# Side-chain replacements in a nanobody against a MORN repeat protein

The nanobody described here covers a face of its target where tyrosines on neighbouring strands lie among acidic side chains, with flexible loops at the edges. The target is a MORN repeat protein from Propionibacteriaceae, and the sequence shown may be one domain of it. Structures and binding outcomes alike were estimated by computation; none has been measured.

Target sequence: MTIKPDPENTYKYDAQGELHCDDGPAITNDEGYEAWYKHGLRHREDGPAIIDPYDGSQEWWFEGDLHREDGPAIEYEDGYKEWWLHGKQQPSPDTPRLSAEEQRYLEETITPIREDYQIGMEEQS

Starting nanobody, the first parent: QVQLVESGGGLVQAGGTLKLSCAASGSSIENLAMAWYRQAPGKQRELVASITSRGRTKYADSVKGRFTISKDNAENTLYLRMNSLKPEDTAVYYCKAYERTQEYLLQYWGQGTQVTVSS

Folding the sequences together gives this model.
Amino acid sequence: MTIKPDPENTYKYDAQGELHCDDGPAITNDEGYEAWYKHGLRHREDGPAIIDPYDGSQEWWFEGDLHREDGPAIEYEDGYKEWWLHGKQQPSPDTPRLSAEEQRYLEETITPIREDYQIGMEEQS
Amino acid sequence: QVQLVESGGGLVQAGGTLKLSCAASGSSIENLAMAWYRQAPGKQRELVASITSRGRTKYADSVKGRFTISKDNAENTLYLRMNSLKPEDTAVYYCKAYERTQEYLLQYWGQGTQVTVSS
């Protein structure tokens, strides 16, 4: 099955046919969605590369990787945040940092949670 | 690819209640933002209610306090509970899901279910 671009969006491309715009988002629509690309890669240096009004979120990307040095790389309007550098998720600043020894201890002694189960019966909002 | 099928529409008297369902197949809706839209004859399609992947809900002013959007991940189904229905709620109701891939924002629509509210 071939996925086609949504006709309600506006798309901009470079000469090679890759999503791209030098001075703005490469994908936009009338409801405020923005996606910024440089030569096929999500990328923006002065703000979020993804502005998603449907999910209430913003994402910072650099050269195709989630990345933000001065704050969370993913922000939701409900206050949920994730920190990423060069495509690797970082601890939240509000989470106590474990020493290297503590982290190795937990990684070496804790059995990984099976990926085919959801954890607990916790309510989600 | 996600397929969406609405059901639960019908004829109801003003003041009544209906519960619309949007059954999804092909993929899980757990991490998708979703919405209900409606379109009355001769009018543009309008957003009725939305729910984000994290569960935050929003409503059009015309339906606040009367309608409730919810998502059941185990049944892979989006719902719209409509209370205190008015004749102006008469419309075809559409389910919509949003999926972001590496290159695109994909939007999936259902075929719609008719709601008719009589005086």

Residues are numbered sequentially along each chain, not by an antibody scheme. In the starting model, CDR2 lay along an acidic stretch of the target: Ser53 hydrogen-bonded to Asp55, Arg54 paired with Asp78, and Arg56 and Lys58 both paired with Glu77. CDR3 crossed the strands. Its Arg100 formed salt bridges with target Asp52 and Glu59, although target Arg42 was close by, while Tyr104 and Leu105 rested on target tyrosines.

## 1. p.Tyr98Met with p.Arg100His

Two CDR3 residues were changed together, p.Tyr98Met and p.Arg100His. Predicted affinity was lower, and the parent was kept. Met98 still lay against target Tyr54, as Tyr98 had. His100 hydrogen-bonded to target Tyr33 and Arg42 and kept contact with Ile50, but the salt bridges to Asp52 and Glu59 were gone. Histidine is mostly uncharged at neutral pH, which may explain the loss, though the pair was not separated.

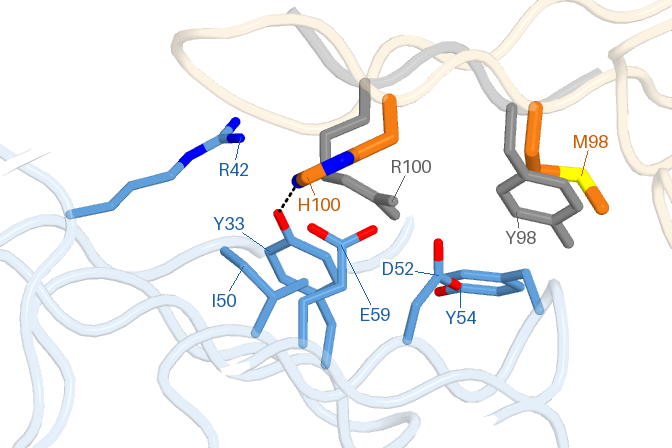
Close-up of p.Tyr98Met and p.Arg100His, with the old side chains in gray, the new ones in orange and target residues, including Tyr33, Arg42, Asp52 and Glu59, in blue. The close-ups each come from a single predicted structure, whose polar contacts are dashed; the description keeps to bonds found in a majority of the models.

## 2. p.Arg54Met with p.Thr101Asn

The second trial joined p.Arg54Met in CDR2 to p.Thr101Asn in CDR3. The pair was much less likely to bind, by the model, and was dropped. In the parent, Arg54 lay against target Tyr76 and Tyr80 and formed a salt bridge with Asp78; Thr101 hydrogen-bonded to Arg42 through its backbone. No reliable pose was predicted for the variant, so its new contacts cannot be read. Methionine's lack of charge opposite Asp78 is a plausible cause.

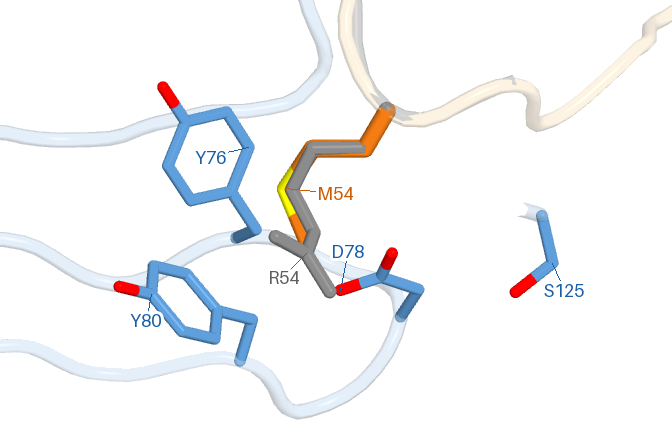
Close-up of p.Arg54Met, laid onto the earlier design's pose, with target Tyr76, Asp78, Tyr80 and Ser125.

## 3. p.Arg54Lys with p.Tyr104Phe

Here p.Arg54Lys, which keeps the positive charge, was combined with p.Tyr104Phe in CDR3. The modelled interaction became far weaker, and the parent stayed in place. Lys54 still touched target Tyr76 and Tyr80 but no longer paired with Asp78. Phe104 kept Tyr11 and exchanged Pro5 for Ile3. Arg56 gained contact with Asp78, while Ala33 lost Asp55. The missing salt bridge may have mattered most, but the trial cannot separate the two replacements.

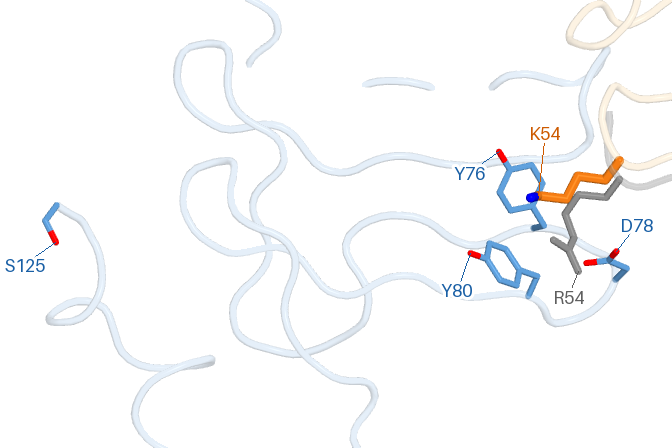
Close-up of p.Arg54Lys, with target Tyr76, Asp78, Tyr80 and Ser125.

## 4. p.Tyr98Val with p.Gln102Lys

Two CDR3 positions were altered, p.Tyr98Val and p.Gln102Lys. The pair was expected to enhance affinity and became the new parent. Val98 held the same place against target Tyr54 with a smaller side chain. Residue 102 kept its backbone hydrogen bond to Tyr37 but lost the one to Arg42. Nearby, Tyr104 reached Lys4, Leu105 gained a backbone hydrogen bond to Tyr11, and Gln107 hydrogen-bonded to Glu8. These added contacts may account for the gain, which cannot be assigned to either replacement.

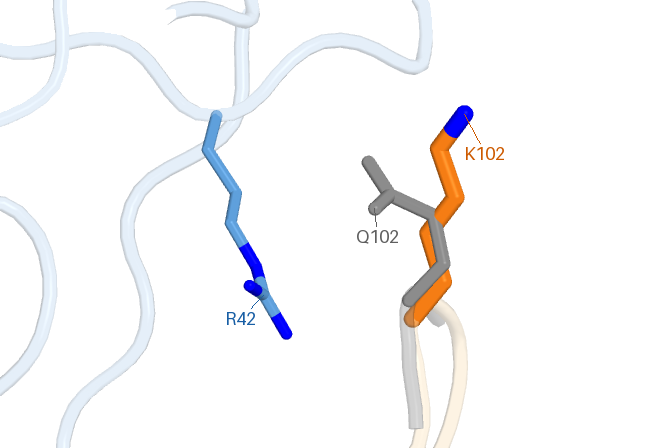
Close-up of p.Gln102Lys, with target Arg42.

## 5. p.Arg100Tyr

This trial made one replacement, p.Arg100Tyr, in the middle of CDR3. Predicted affinity was far lower, and the change was not kept. In the parent, Arg100 touched target Tyr33 and Ile50 and formed salt bridges with Asp52 and Glu59, despite the like charge of Arg42 nearby. The variant gave no reliable pose. Since nothing else was changed, the result bears on this position alone: tyrosine is aromatic but cannot supply the positive charge those two acids had faced.

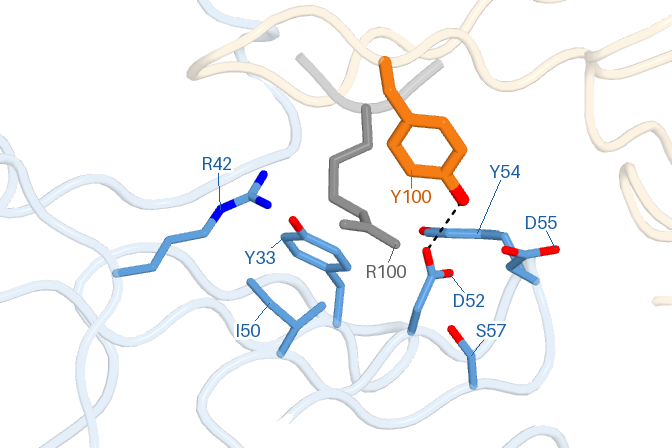
Close-up of p.Arg100Tyr, with target residues including Tyr33, Arg42, Ile50 and Asp52.

## 6. p.Ala33Pro

In CDR1, p.Ala33Pro was tested alone. The modelled interaction grew stronger, and the design carrying Pro33 became the parent. Proline touched the same target residues as alanine had, Tyr54 and Asp55. Elsewhere, contacts were lost: Tyr104 left Ile3, and Gln107 gave up its hydrogen bonds to Asp6 and Glu8. The contact list therefore does not explain the gain; proline's greater rigidity is one possibility.

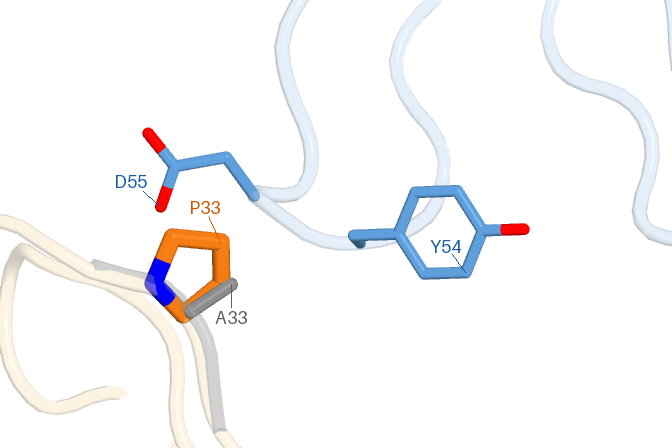
Close-up of p.Ala33Pro, with target Tyr54 and Asp55.

## 7. p.Arg54Val with p.Arg100Met

Two arginines were replaced by uncharged side chains, p.Arg54Val in CDR2 and p.Arg100Met in CDR3. The double variant was expected to reduce affinity severely, so the parent was retained. It had no reliable predicted pose. What was at stake is clear from the parent, where Arg54 paired with target Asp78 and Arg100 with Asp52 and Glu59. Losing two positive charges over an acidic surface fits the result, without showing which loss weighed more.

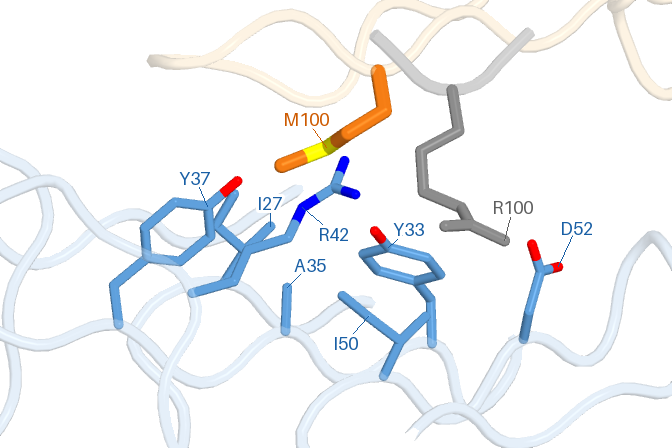
Close-up of p.Arg100Met, with target residues including Tyr33, Arg42, Ile50 and Asp52.

## 8. p.Lys58Leu with p.Arg100Trp

The next pair was p.Lys58Leu, at the end of CDR2, and p.Arg100Trp. Binding was far less likely, by the model, and neither replacement was carried forward. Lys58 had formed a salt bridge with target Glu77, and Arg100 its usual pair with Asp52 and Glu59. Once more no reliable pose emerged. Both new side chains lack a positive charge, a likely reason for the drop, but the share due to Lys58 is unknown.

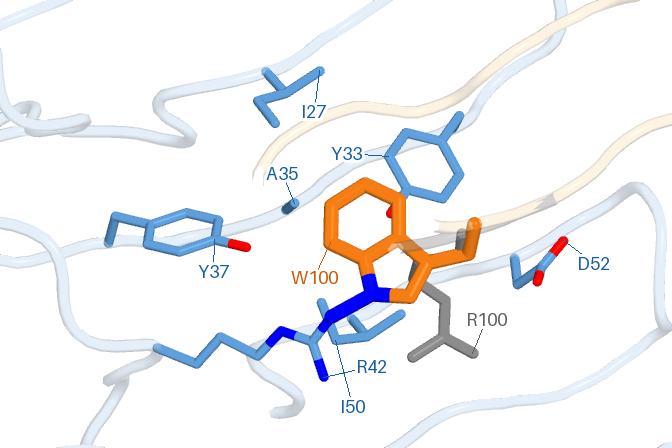
Close-up of p.Arg100Trp, with target residues including Tyr33, Arg42, Ile50 and Asp52.

## 9. p.Val98Tyr

A single replacement, p.Val98Tyr, restored the starting residue at position 98, now with Pro33 and Lys102 present. Predicted affinity fell, and valine was kept. Both side chains lay against target Tyr54, so the listed contacts do not explain the difference. Tyrosine's greater bulk may fit less well there. The trial does suggest that valine itself was favourable in this parent.

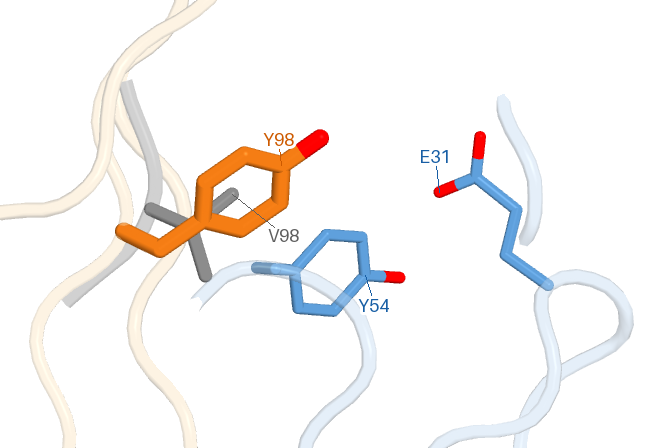
Close-up of p.Val98Tyr, with target Glu31 and Tyr54.

## 10. p.Arg54Asn with p.Tyr104Ile

p.Arg54Asn in CDR2 was paired with p.Tyr104Ile in CDR3. The modelled interaction was much weaker, and the parent remained. Asn54 made only marginal contact with target Asp78 and none with Tyr76 or Tyr80, whereas Ile104 still rested on Tyr11. Arg56 formed a new salt bridge with Asp78, yet this did not rescue the variant. Asparagine is shorter than arginine and uncharged, which probably contributed.

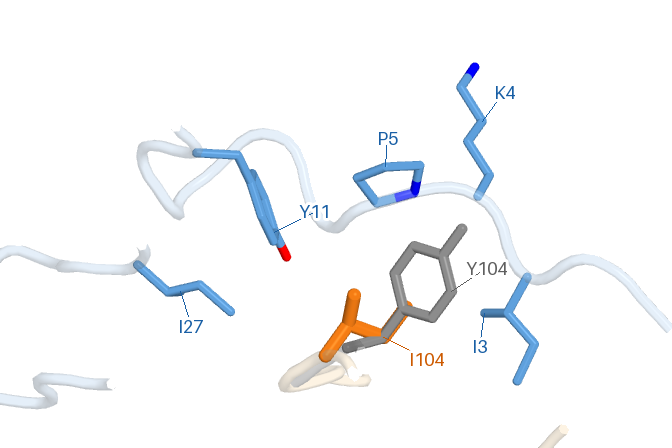
Close-up of p.Tyr104Ile, with target residues including Ile3, Lys4, Pro5 and Tyr11.

## 11. p.Lys102Arg

In CDR3, p.Lys102Arg exchanged one positively charged side chain for another. Predicted affinity was essentially unchanged, and the parent was left as it was. Either residue hydrogen-bonded to target Tyr37 through its backbone, a contact that need not depend on the side chain. With the charge also conserved, a neutral result is unsurprising.

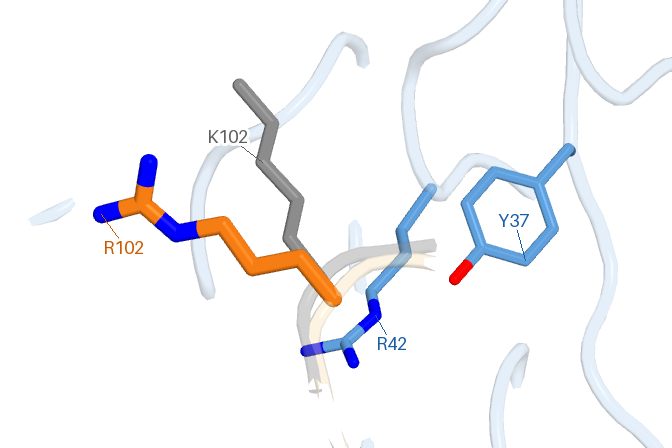
Close-up of p.Lys102Arg, with target Tyr37 and Arg42.

## 12. p.Ser53Thr with p.Gln107Phe

This trial combined p.Ser53Thr in CDR2 with p.Gln107Phe near the end of CDR3. The variant was more likely to bind, by the model, and became the parent. Thr53 kept both hydrogen bonds to target Asp55 and added packing against it. Gln107 had hydrogen-bonded to Asn9; Phe107 instead lay against Asp6, Glu8, Asn9 and Tyr54, with a backbone hydrogen bond to Asp6. Leu105 lost Tyr54. Phenylalanine's larger contact area may underlie the gain, but threonine's share was not isolated.

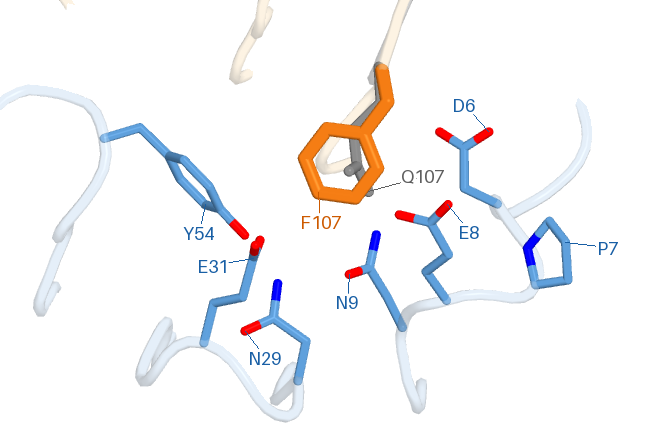
Close-up of p.Gln107Phe, with target residues including Asp6, Glu8, Asn9 and Tyr54.

## 13. p.Arg100Ser with p.Thr101Ser

Neighbouring CDR3 residues were shortened by p.Arg100Ser and p.Thr101Ser. The pair was expected to reduce affinity and was rejected. Ser100 touched and hydrogen-bonded to target Tyr33 but lost Ile50 and both salt bridges. Ser101 kept the backbone hydrogen bond to Arg42. The contacts therefore point towards position 100, where serine is too short and carries no charge.

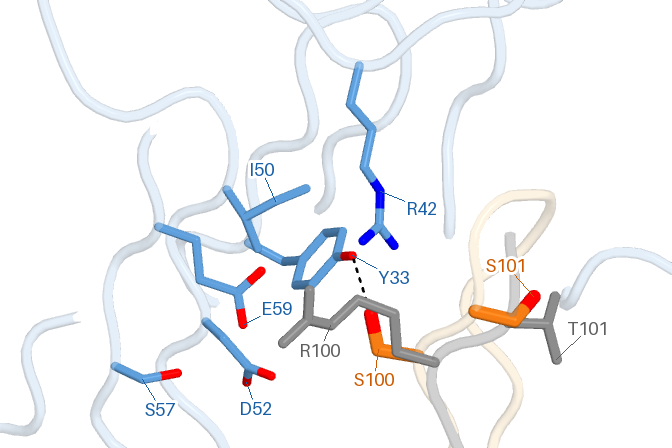
Close-up of p.Arg100Ser and p.Thr101Ser, with target residues including Tyr33, Arg42, Asp52 and Glu59.

## 14. p.Arg100Ser with p.Phe107Ala

p.Arg100Ser was tried again, this time with p.Phe107Ala. Predicted affinity was lower than the parent's, and the design was set aside. Ser100 kept only a hydrogen bond to target Tyr33, and Ala107 had little more than a marginal contact with Asp6. The binder's pose also shifted. Loss of charge at one site and of aromatic surface at the other could each have contributed.

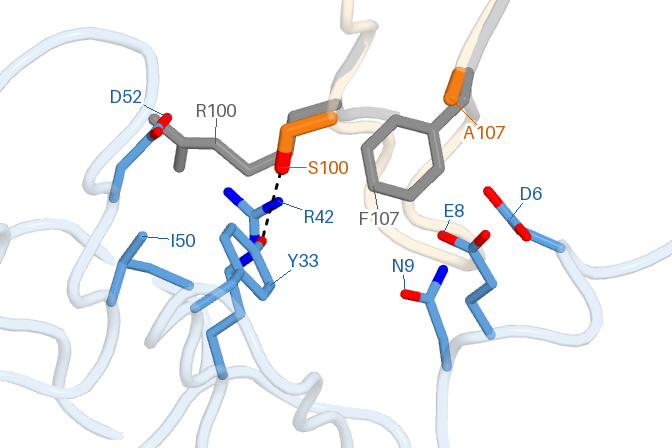
Close-up of p.Arg100Ser and p.Phe107Ala, with target residues including Asp6, Asn9, Tyr33 and Asp52.

## 15. p.Leu105Phe

p.Leu105Phe enlarged a hydrophobic residue in CDR3. The modelled interaction became far weaker, and leucine was retained. Leu105 had touched target Asn9 and Tyr33 and made backbone hydrogen bonds to Asn9 and Tyr11. Phe105 lay against Tyr33, Asp52 and Tyr54, without those hydrogen bonds. Arg100, Tyr104 and Phe107 each lost a contact too. The bulkier ring probably displaced the loop.

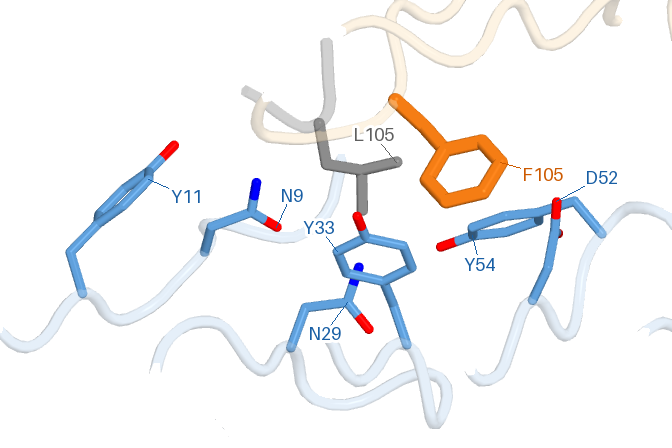
Close-up of p.Leu105Phe, with target residues including Asn9, Tyr11, Tyr33 and Tyr54.

## The final design and what the target favours

The best design was the parent set in trial 12, carrying Pro33, Thr53, Val98, Lys102 and Phe107. Its predicted affinity was far higher than that of the starting nanobody.

Final nanobody: QVQLVESGGGLVQAGGTLKLSCAASGSSIENLPMAWYRQAPGKQRELVASITTRGRTKYADSVKGRFTISKDNAENTLYLRMNSLKPEDTAVYYCKAVERTKEYLLFYWGQGTQVTVSS

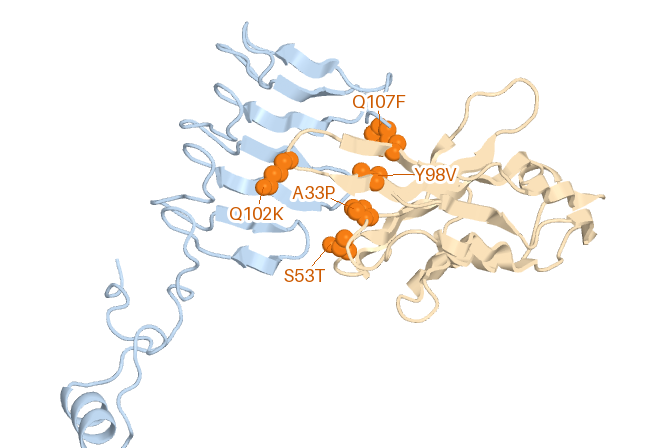
The whole final complex, with the target in pale blue, the binder in pale orange and the side chains that differ from the start as orange spheres.

The predictions favour a binder that sets positive charge against this target's acidic residues. Position 100 is the best supported case: arginine faced Asp52 and Glu59, and histidine, tyrosine, methionine, tryptophan and serine all did worse, tyrosine in a trial of its own. Arginine is also favoured at position 54, opposite Asp78 and between Tyr76 and Tyr80. Methionine, lysine, valine and asparagine all failed there, though always alongside a second replacement. Lys58 probably merits keeping for Glu77, on thinner evidence.

Around the tyrosines, shape appears to matter. Position 98 favoured a compact valine over tyrosine against Tyr54, and position 105 favoured leucine over phenylalanine. Proline suited position 33. An aromatic residue at 107, over Asp6, Glu8 and Asn9, and threonine at 53, beside Asp55, were favoured only as a pair. At 102, lysine and arginine were equivalent. The changes to avoid are those that remove the arginines at 54 and 100, or that add bulk at 98 and 105.